The starting design is an antibody Fv modelled against the iron-sulfur cluster assembly protein CyaY, from Pseudomonadota. Its heavy chain (HC) and light chain (LC) sit over the end of a helix and the acidic loop that follows, with CDR-H3 reaching the target's C-terminal tail.

CyaY: MTDTEFQAVVDATLVQVEEYIESLVDTLDLDADSMRSGNVLTLDFEDKGKMILNSQVANHELWLAAKSGGFHYQYANGEWLETRSKTPFKTHFVELLRGQLGRDCPSF

Starting design: VH: QVQLVQSGAEVKKPGSSVKVSCKASGYTFTDYQIHWVRQAPGQGLEWIGVIRPGRGKTAYNQKFKGRATITADKSTSTAYMELSSLRSEDTAVYYCARLNVILVDNFVEVNVWGQGTLVTVSS VL: QIQLTQSPSSLSASVGDRVTITCSASSSVKNLYWYQQKPGKAPKAWIYKASNLQSGVPSRFSGSGSGTDYTLTISSLQPEDFATYYCQQLYRGLLTFGGGTKVEIK

Computed backbone of the complex, before any changes:
Amino acid sequence: MTDTEFQAVVDATLVQVEEYIESLVDTLDLDADSMRSGNVLTLDFEDKGKMILNSQVANHELWLAAKSGGFHYQYANGEWLETRSKTPFKTHFVELLRGQLGRDCPSF
Amino acid sequence: QVQLVQSGAEVKKPGSSVKVSCKASGYTFTDYQIHWVRQAPGQGLEWIGVIRPGRGKTAYNQKFKGRATITADKSTSTAYMELSSLRSEDTAVYYCARLNVILVDNFVEVNVWGQGTLVTVSS
Amino acid sequence: QIQLTQSPSSLSASVGDRVTITCSASSSVKNLYWYQQKPGKAPKAWIYKASNLQSGVPSRFSGSGSGTDYTLTISSLQPEDFATYYCQQLYRGLLTFGGGTKVEIK
Repeated sequence: MTDTEFQAVVDATLVQVEEYIESLVDTLDLDADSMRSGNVLTLDFEDKGKMILNSQVANHELWLAAKSGGFHYQYANGEWLETRSKTPFKTHFVELLRGQLGRDCPSF
Repeated sequence: QVQLVQSGAEVKKPGSSVKVSCKASGYTFTDYQIHWVRQAPGQGLEWIGVIRPGRGKTAYNQKFKGRATITADKSTSTAYMELSSLRSEDTAVYYCARLNVILVDNFVEVNVWGQGTLVTVSS
Repeated sequence: QIQLTQSPSSLSASVGDRVTITCSASSSVKNLYWYQQKPGKAPKAWIYKASNLQSGVPSRFSGSGSGTDYTLTISSLQPEDFATYYCQQLYRGLLTFGGGTKVEIK
């Protein structure tokens, strides 16, 4: 995977996360703001804290900071996998989000 | 099963107020937005406003600003819409609804509408 | 505030006809929805995010469009399809309906 290919996959992933969060704000009792600056996406849930997605080009990793900790993902075979557990990103993100918000959330 | 049950029909005089209730059951009331929509006889759907019951946050169609007040009682899982300074053109069926809850391709939540409340404003 | 203009406001058609209804937004919208309403009943969700059919909606229905221009199409009109159809957009809890299109028997 080239650096250019990596950046494209990161960009697509951050767009998908933004769209998912926007759909929650549109339908659920949830206030959230998303702010993107380059390859950093900050999700601000007010009194529920923040989740921050970033990427590291040198290692081709997607990074997530959440209330429960920091996590790293590597892209393989069309998906991001958490480096320790091998959990798919979309599944793991929703699990972390449920913990962050203290409420149920639909699958990604 | 998810249900929204509204209060009964009302007949009101011009200049008075009406308060319509919407009792929710079958889901966690504070998790979802409740919208209020009306439909005058032979006319289209008109959005009045929305409440986020968990936080008590509201937003209104500008047309109804100053006349509509949407509230919620978490202890009874009931939303309310009050419309003041009633006019004959406010004669309509008023609906509460849980709308647009389709978030992912592999999971689709059904929109839920109350049965409607006819409010008639006449002298 | 985004305005949604539906066209036509009404149409007459026969069973088996192809029917197309349009919804034009005053500015670009991201999520457009369609509702079906029969007389005396609350509206039913029909199409979500422009092109996705709700569960139980017949495959003769389709939706398309993006930006400001959207369509709902019925490929072969059936007796149960005579109703009023509304487009609707939603952004952060703020909601707009189109004026509706009544589909009647010719």

Numbering is sequential along each chain, and antibody residues are marked HC or LC. Every structure and outcome here is a computed view of the interface, with no laboratory measurement behind it. Each round is compared with the parent, the best design so far.

## Round 1

Up, down, or flat: predicted binding after HC G54S/F107R? Up.

In CDR-H2, serine keeps glycine's backbone hydrogen bond to target D29 and adds another through its hydroxyl, although HC R55 loses its own bond to D29. Neither residue at HC 107, in CDR-H3, makes steady contact. The hydroxyl or the added positive charge could suit this acidic target, but their effects cannot be separated. Both replacements carry forward.

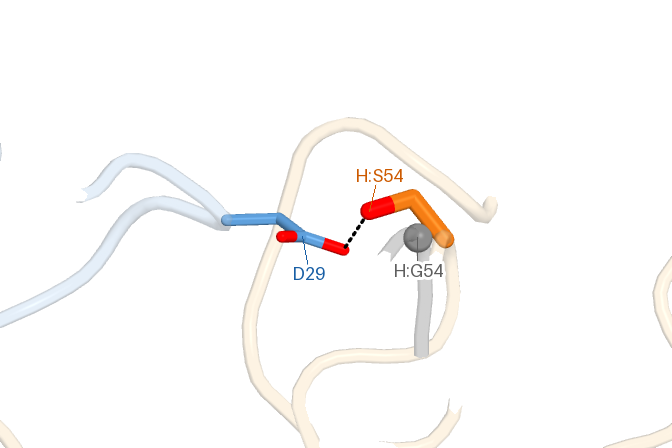
HC G54S beside target D29, with the old side chain gray, the new one orange and the target's residues blue. Here and below, any dashes link polar atoms that lie close in one sampled model; a bond that most other predictions lack is treated as absent in the text.

## Round 2

Is HC V104P/D105E a predicted gain, loss, or wash? A large gain.

Neither CDR-H3 position holds a steady contact in the parent, and afterward the glutamate only grazes target F108. Contacts leave this unexplained, though proline may stiffen the loop in a useful shape. Both replacements join the parent.

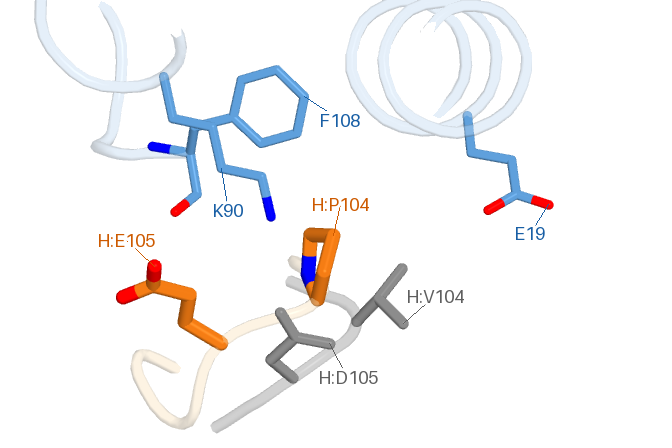
HC V104P/D105E with target E19, K90 and F108.

## Round 3

Does LC L90H/R92M leave modelled binding better or worse than the parent's? Far worse.

Both positions lie in CDR-L3. Histidine rests against target D26 as leucine did. Methionine preserves arginine's contacts with target V25 and D26, but cannot supply its salt bridge to D33 or hydrogen bond to the A32 backbone. Those losses are a plausible cause, though histidine may contribute. The parent stays.

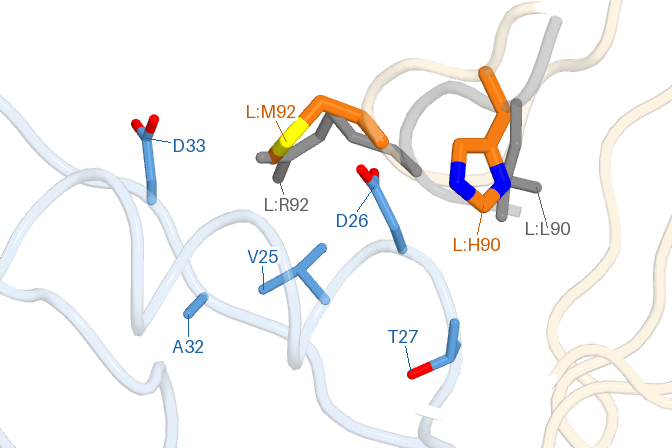
LC L90H/R92M with target V25, D26, A32 and D33.

## Round 4

Does LC R92K improve or worsen predicted binding? It worsens it.

Lysine retains the salt bridge to target D33 and the contacts with V25 and D26, losing only the bond to the A32 backbone. Charge alone seems insufficient: arginine's branched tip can serve both partners at once. Arginine stays.

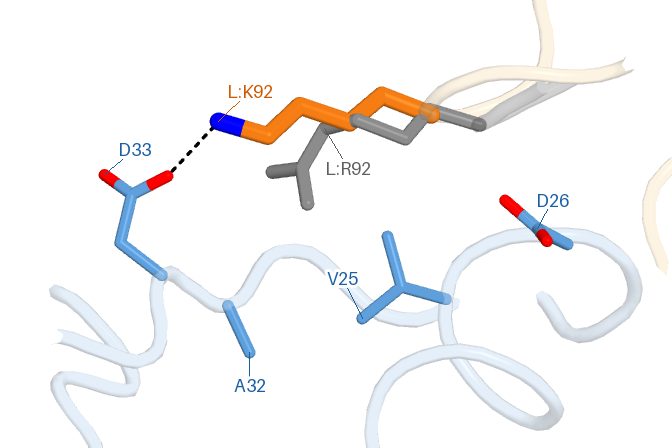
LC R92K with target V25, D26, A32 and D33.

## Round 5

Is computed binding enhanced by HC R55Q/I102M? No, it is diminished.

In CDR-H2, neutral glutamine merely brushes target D47, where arginine formed a salt bridge. In CDR-H3, the backbone hydrogen bond from HC 102 to target S23 disappears. Either loss could matter, and neither replacement is kept.

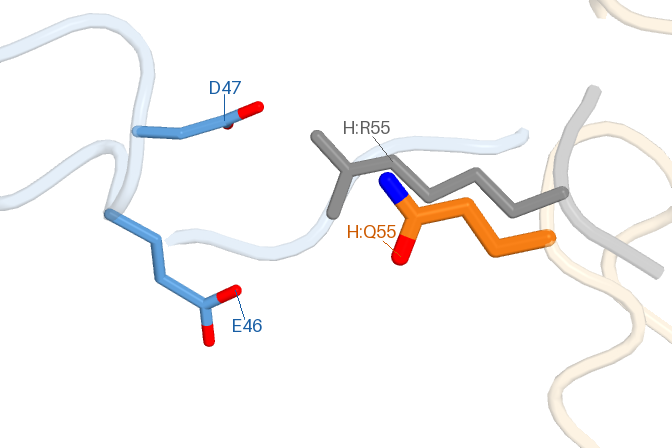
HC R55Q with target E46 and D47.

## Round 6

What consequence does HC P53N with LC L90Q have? Predicted binding becomes much weaker.

Asparagine trades proline's packing against target D29 for a backbone hydrogen bond, and glutamine adds a bond to the target's D26 backbone. However, HC Q33, V101 and L103 lose contacts with target T27, L28 and Y20, respectively. The new bonds apparently fail to repay that disturbance, and the pair is dropped.

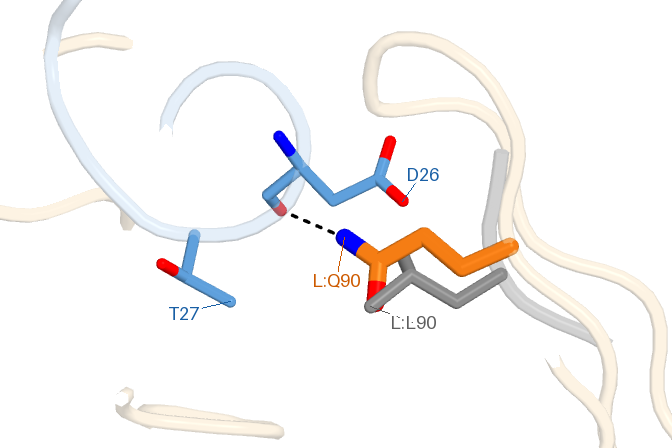
LC L90Q with target D26 and T27.

## Round 7

Up, down, or flat: modelled binding after LC R92Y? Sharply down.

Tyrosine still lies against target V25 and bonds to D26 through its backbone, but the links to A32 and D33 vanish. Since lysine keeps the D33 bridge and costs less, positive charge probably matters here. The parent stands.

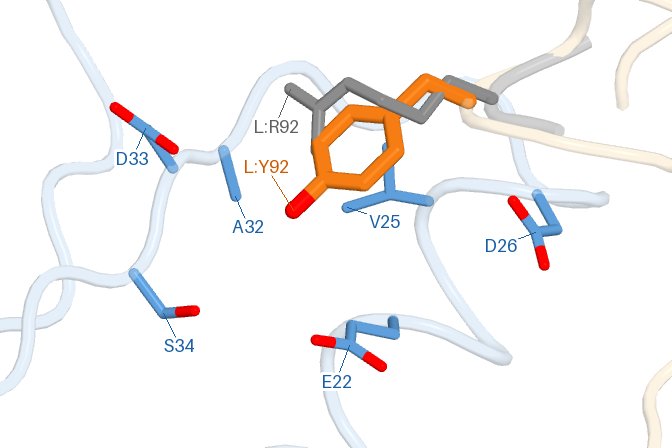
LC R92Y with target V25, D26, A32 and D33.

## Round 8

Is HC E105D with LC R92K a gain, loss, or wash? A large predicted loss.

Lysine again misses the target's A32 backbone, while either acid at HC 105 only skims target F108. Lysine alone was less damaging, which suggests that the longer glutamate is useful, although its contacts here do not show why. Neither replacement is retained.

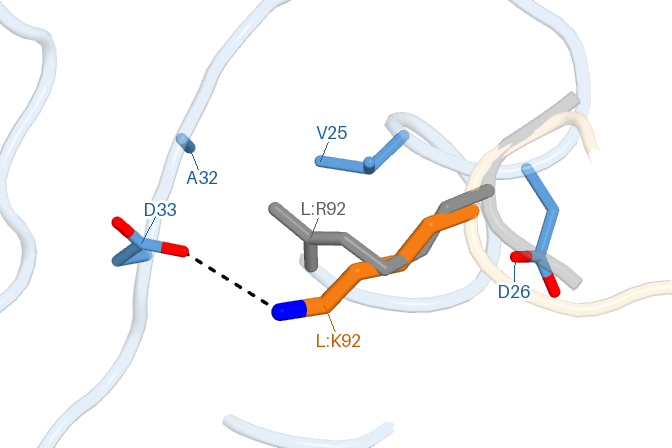
LC R92K beside target V25, D26, A32 and D33.

## Round 9

Does HC D31E/Q33I leave expected binding better or worse? Much worse.

In CDR-H1, glutamate keeps aspartate's charge yet loses the salt bridge to target R103. Isoleucine has no amide, so glutamine's side-chain hydrogen bonds to the backbone of target V25, D26 and L28 go too. Both changes may hurt, and the parent remains.

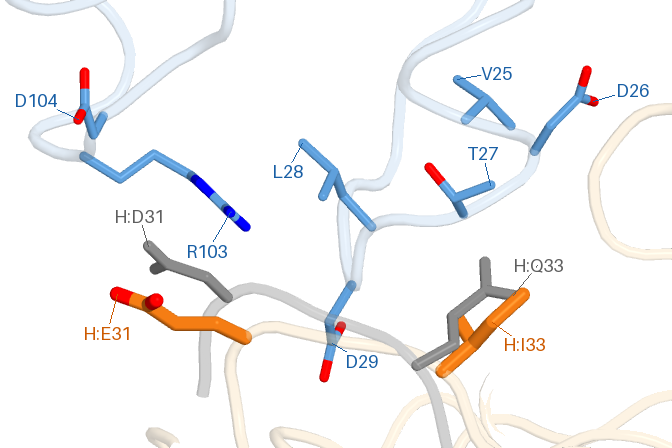
HC D31E/Q33I with target V25, D26, L28 and R103.

## Round 10

Does HC N111G improve or worsen computed binding? It improves it.

Neither residue at this CDR-H3 position steadily touches CyaY. Elsewhere, HC P104 now nestles against target Y20 and F108, and HC R107 bonds to the backbone of target S107, while HC K57 loses some packing. Glycine's flexibility may let the loop settle more closely. This variant becomes the parent.

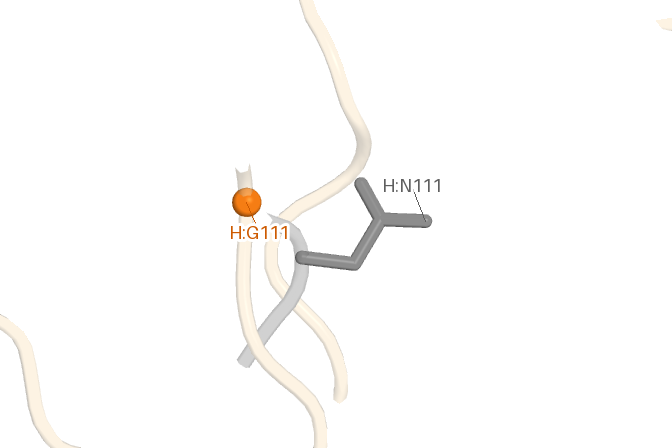
HC N111G, with no target residue near enough to draw.

## Round 11

Is predicted binding enhanced by HC Y32Q? No, it is diminished.

The CDR-H1 tyrosine leans on target L28, whereas glutamine makes only glancing contact with T27, L28 and D29. A broad ring probably covers leucine better than a polar amide does. Tyrosine stays.

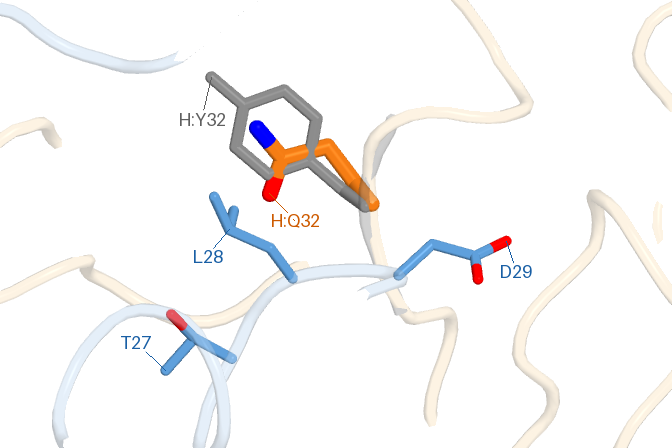
HC Y32Q with target T27, L28 and D29.

## Round 12

What does HC D31W/L103I do to modelled binding? It becomes far weaker.

Tryptophan adds packing against target D104 but forfeits the R103 salt bridge. Isoleucine keeps leucine's contacts with target Y20 and P106 and adds F108. Extra packing may be a poor exchange for a charge pair, though isoleucine's different branching could also be responsible. Both are discarded.

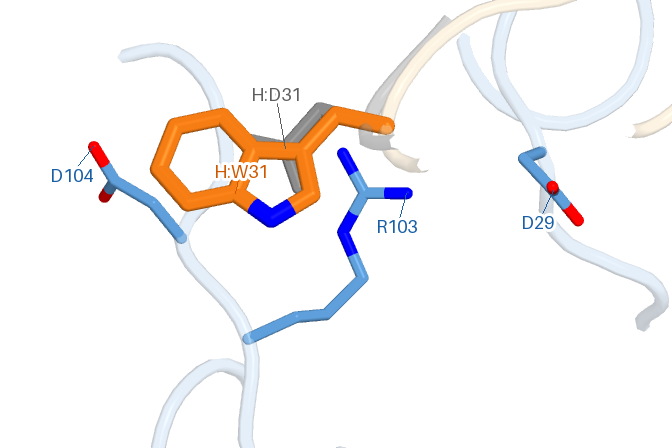
HC D31W with target D29, R103 and D104.

## Round 13

Up, down, or flat: expected binding after HC Q33N/L103H? Steeply down.

The shorter asparagine leaves target V25 through L28 for D29, and histidine gives up leucine's hydrophobic seat on target Y20 and P106. The antibody shifts, and HC D31 loses contacts with target D29 and R103. Either replacement could drive the movement, and neither carries forward.

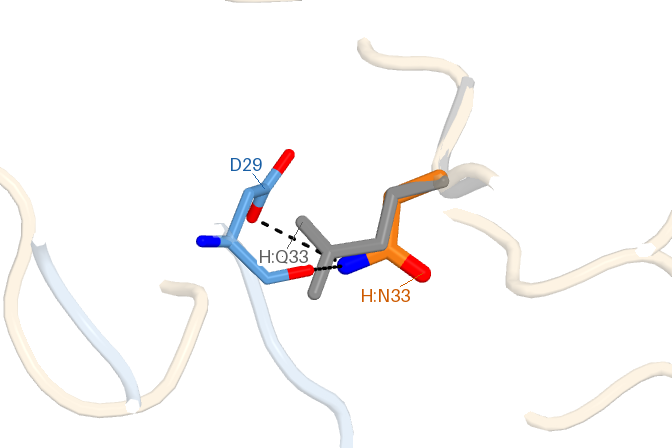
HC Q33N near target D29, with the old binder laid onto the new pose.

## Round 14

Is HC R52S a predicted gain, loss, or wash? A loss.

Serine still touches target D29 from CDR-H2, but the salt bridge to target D31 is gone, and HC Q33 loses its bond to target D26. This acidic stretch appears to favor a long, positive side chain. Arginine remains.

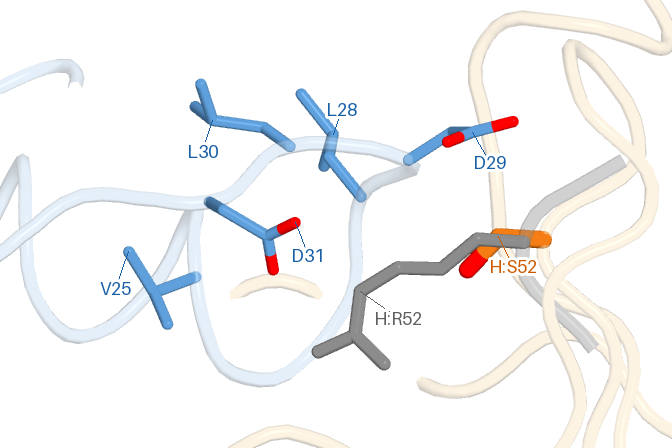
HC R52S with target D29, L30 and D31.

## Round 15

Does HC Y32R/R52K leave computed binding better or worse? Worse.

Lysine maintains the bridge to target D31 and adds a bond to the L30 backbone. The new arginine still meets target L28 but sits near target R103, so repulsion is a reasonable suspect. LC G93 also loses its backbone bond to target D26. The cause is not isolated, and the parent holds.

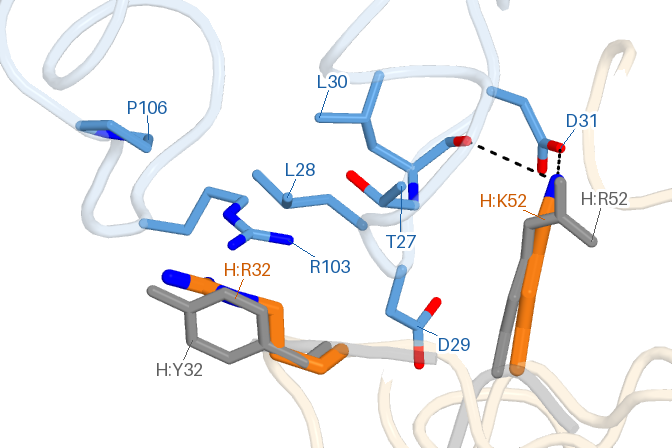
HC Y32R/R52K with target L28, L30, D31 and R103.

## Round 16

Does HC Q33S with LC R92K improve or worsen predicted binding? It worsens it greatly.

Serine bonds to target D29 in place of glutamine's network along V25 to L28, and lysine pairs with target E22 instead of D33. The antibody moves, as in round 13, hinting that glutamine's reach helps fix its position. Both replacements are dropped.

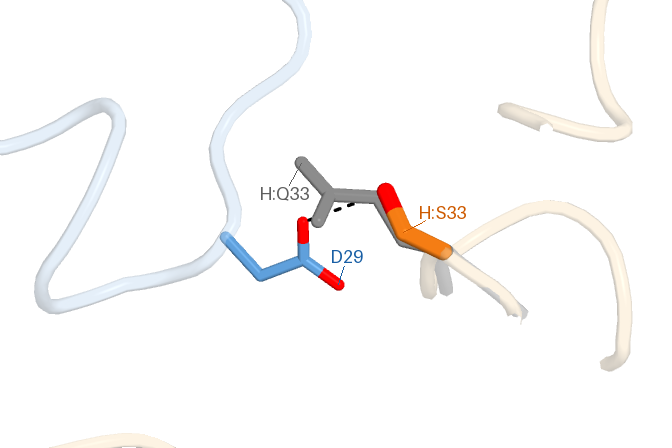
HC Q33S near target D29, with the old binder superimposed on the new pose.

## What CyaY wants from a binder

The best design comes from round 10 and carries HC G54S/V104P/D105E/F107R/N111G. Its predicted binding is far better than the starting design's, and its interface is modelled with confidence.

Final design: VH: QVQLVQSGAEVKKPGSSVKVSCKASGYTFTDYQIHWVRQAPGQGLEWIGVIRPSRGKTAYNQKFKGRATITADKSTSTAYMELSSLRSEDTAVYYCARLNVILPENRVEVGVWGQGTLVTVSS VL: QIQLTQSPSSLSASVGDRVTITCSASSSVKNLYWYQQKPGKAPKAWIYKASNLQSGVPSRFSGSGSGTDYTLTISSLQPEDFATYYCQQLYRGLLTFGGGTKVEIK

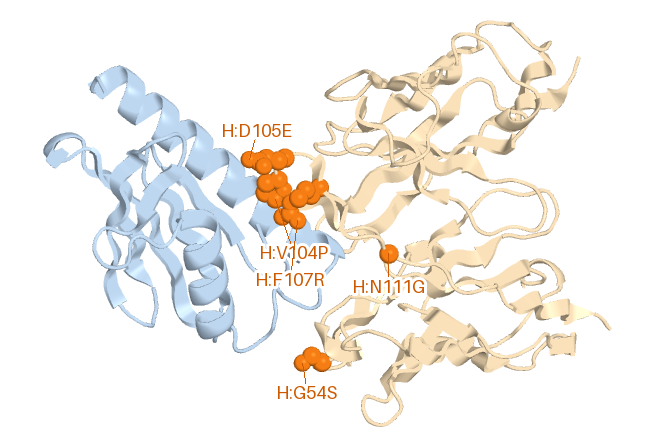
The whole final complex, with CyaY pale blue, the antibody pale orange and side chains that differ from the start as orange spheres.

At the center, the predictions favor HC Q33, whose amide reaches the target backbone from V25 to L28. Beside it, they favor an aromatic ring at HC 32 against target L28 and aspartate at HC 31 opposite target R103. Positive side chains meet the target's acids: HC R52 and K57 pair with D31, HC R55 with D47, LC K30 with E22, and LC R92 with D33. At LC 92, arginine also reaches the target's A32 backbone, as no alternative tried does.

In CDR-H3, the favored arrangement puts nonpolar HC L103 and P104 against target Y20 and the tail, HC E105 in a salt bridge with target K90, and HC R107 along the tail's backbone. Glycine at HC 111 seems to help indirectly.

The predictions disfavor designs that remove these salt bridges, shorten HC Q33 or take away its amide, or bring positive charge near target R103, even when they gain contacts elsewhere.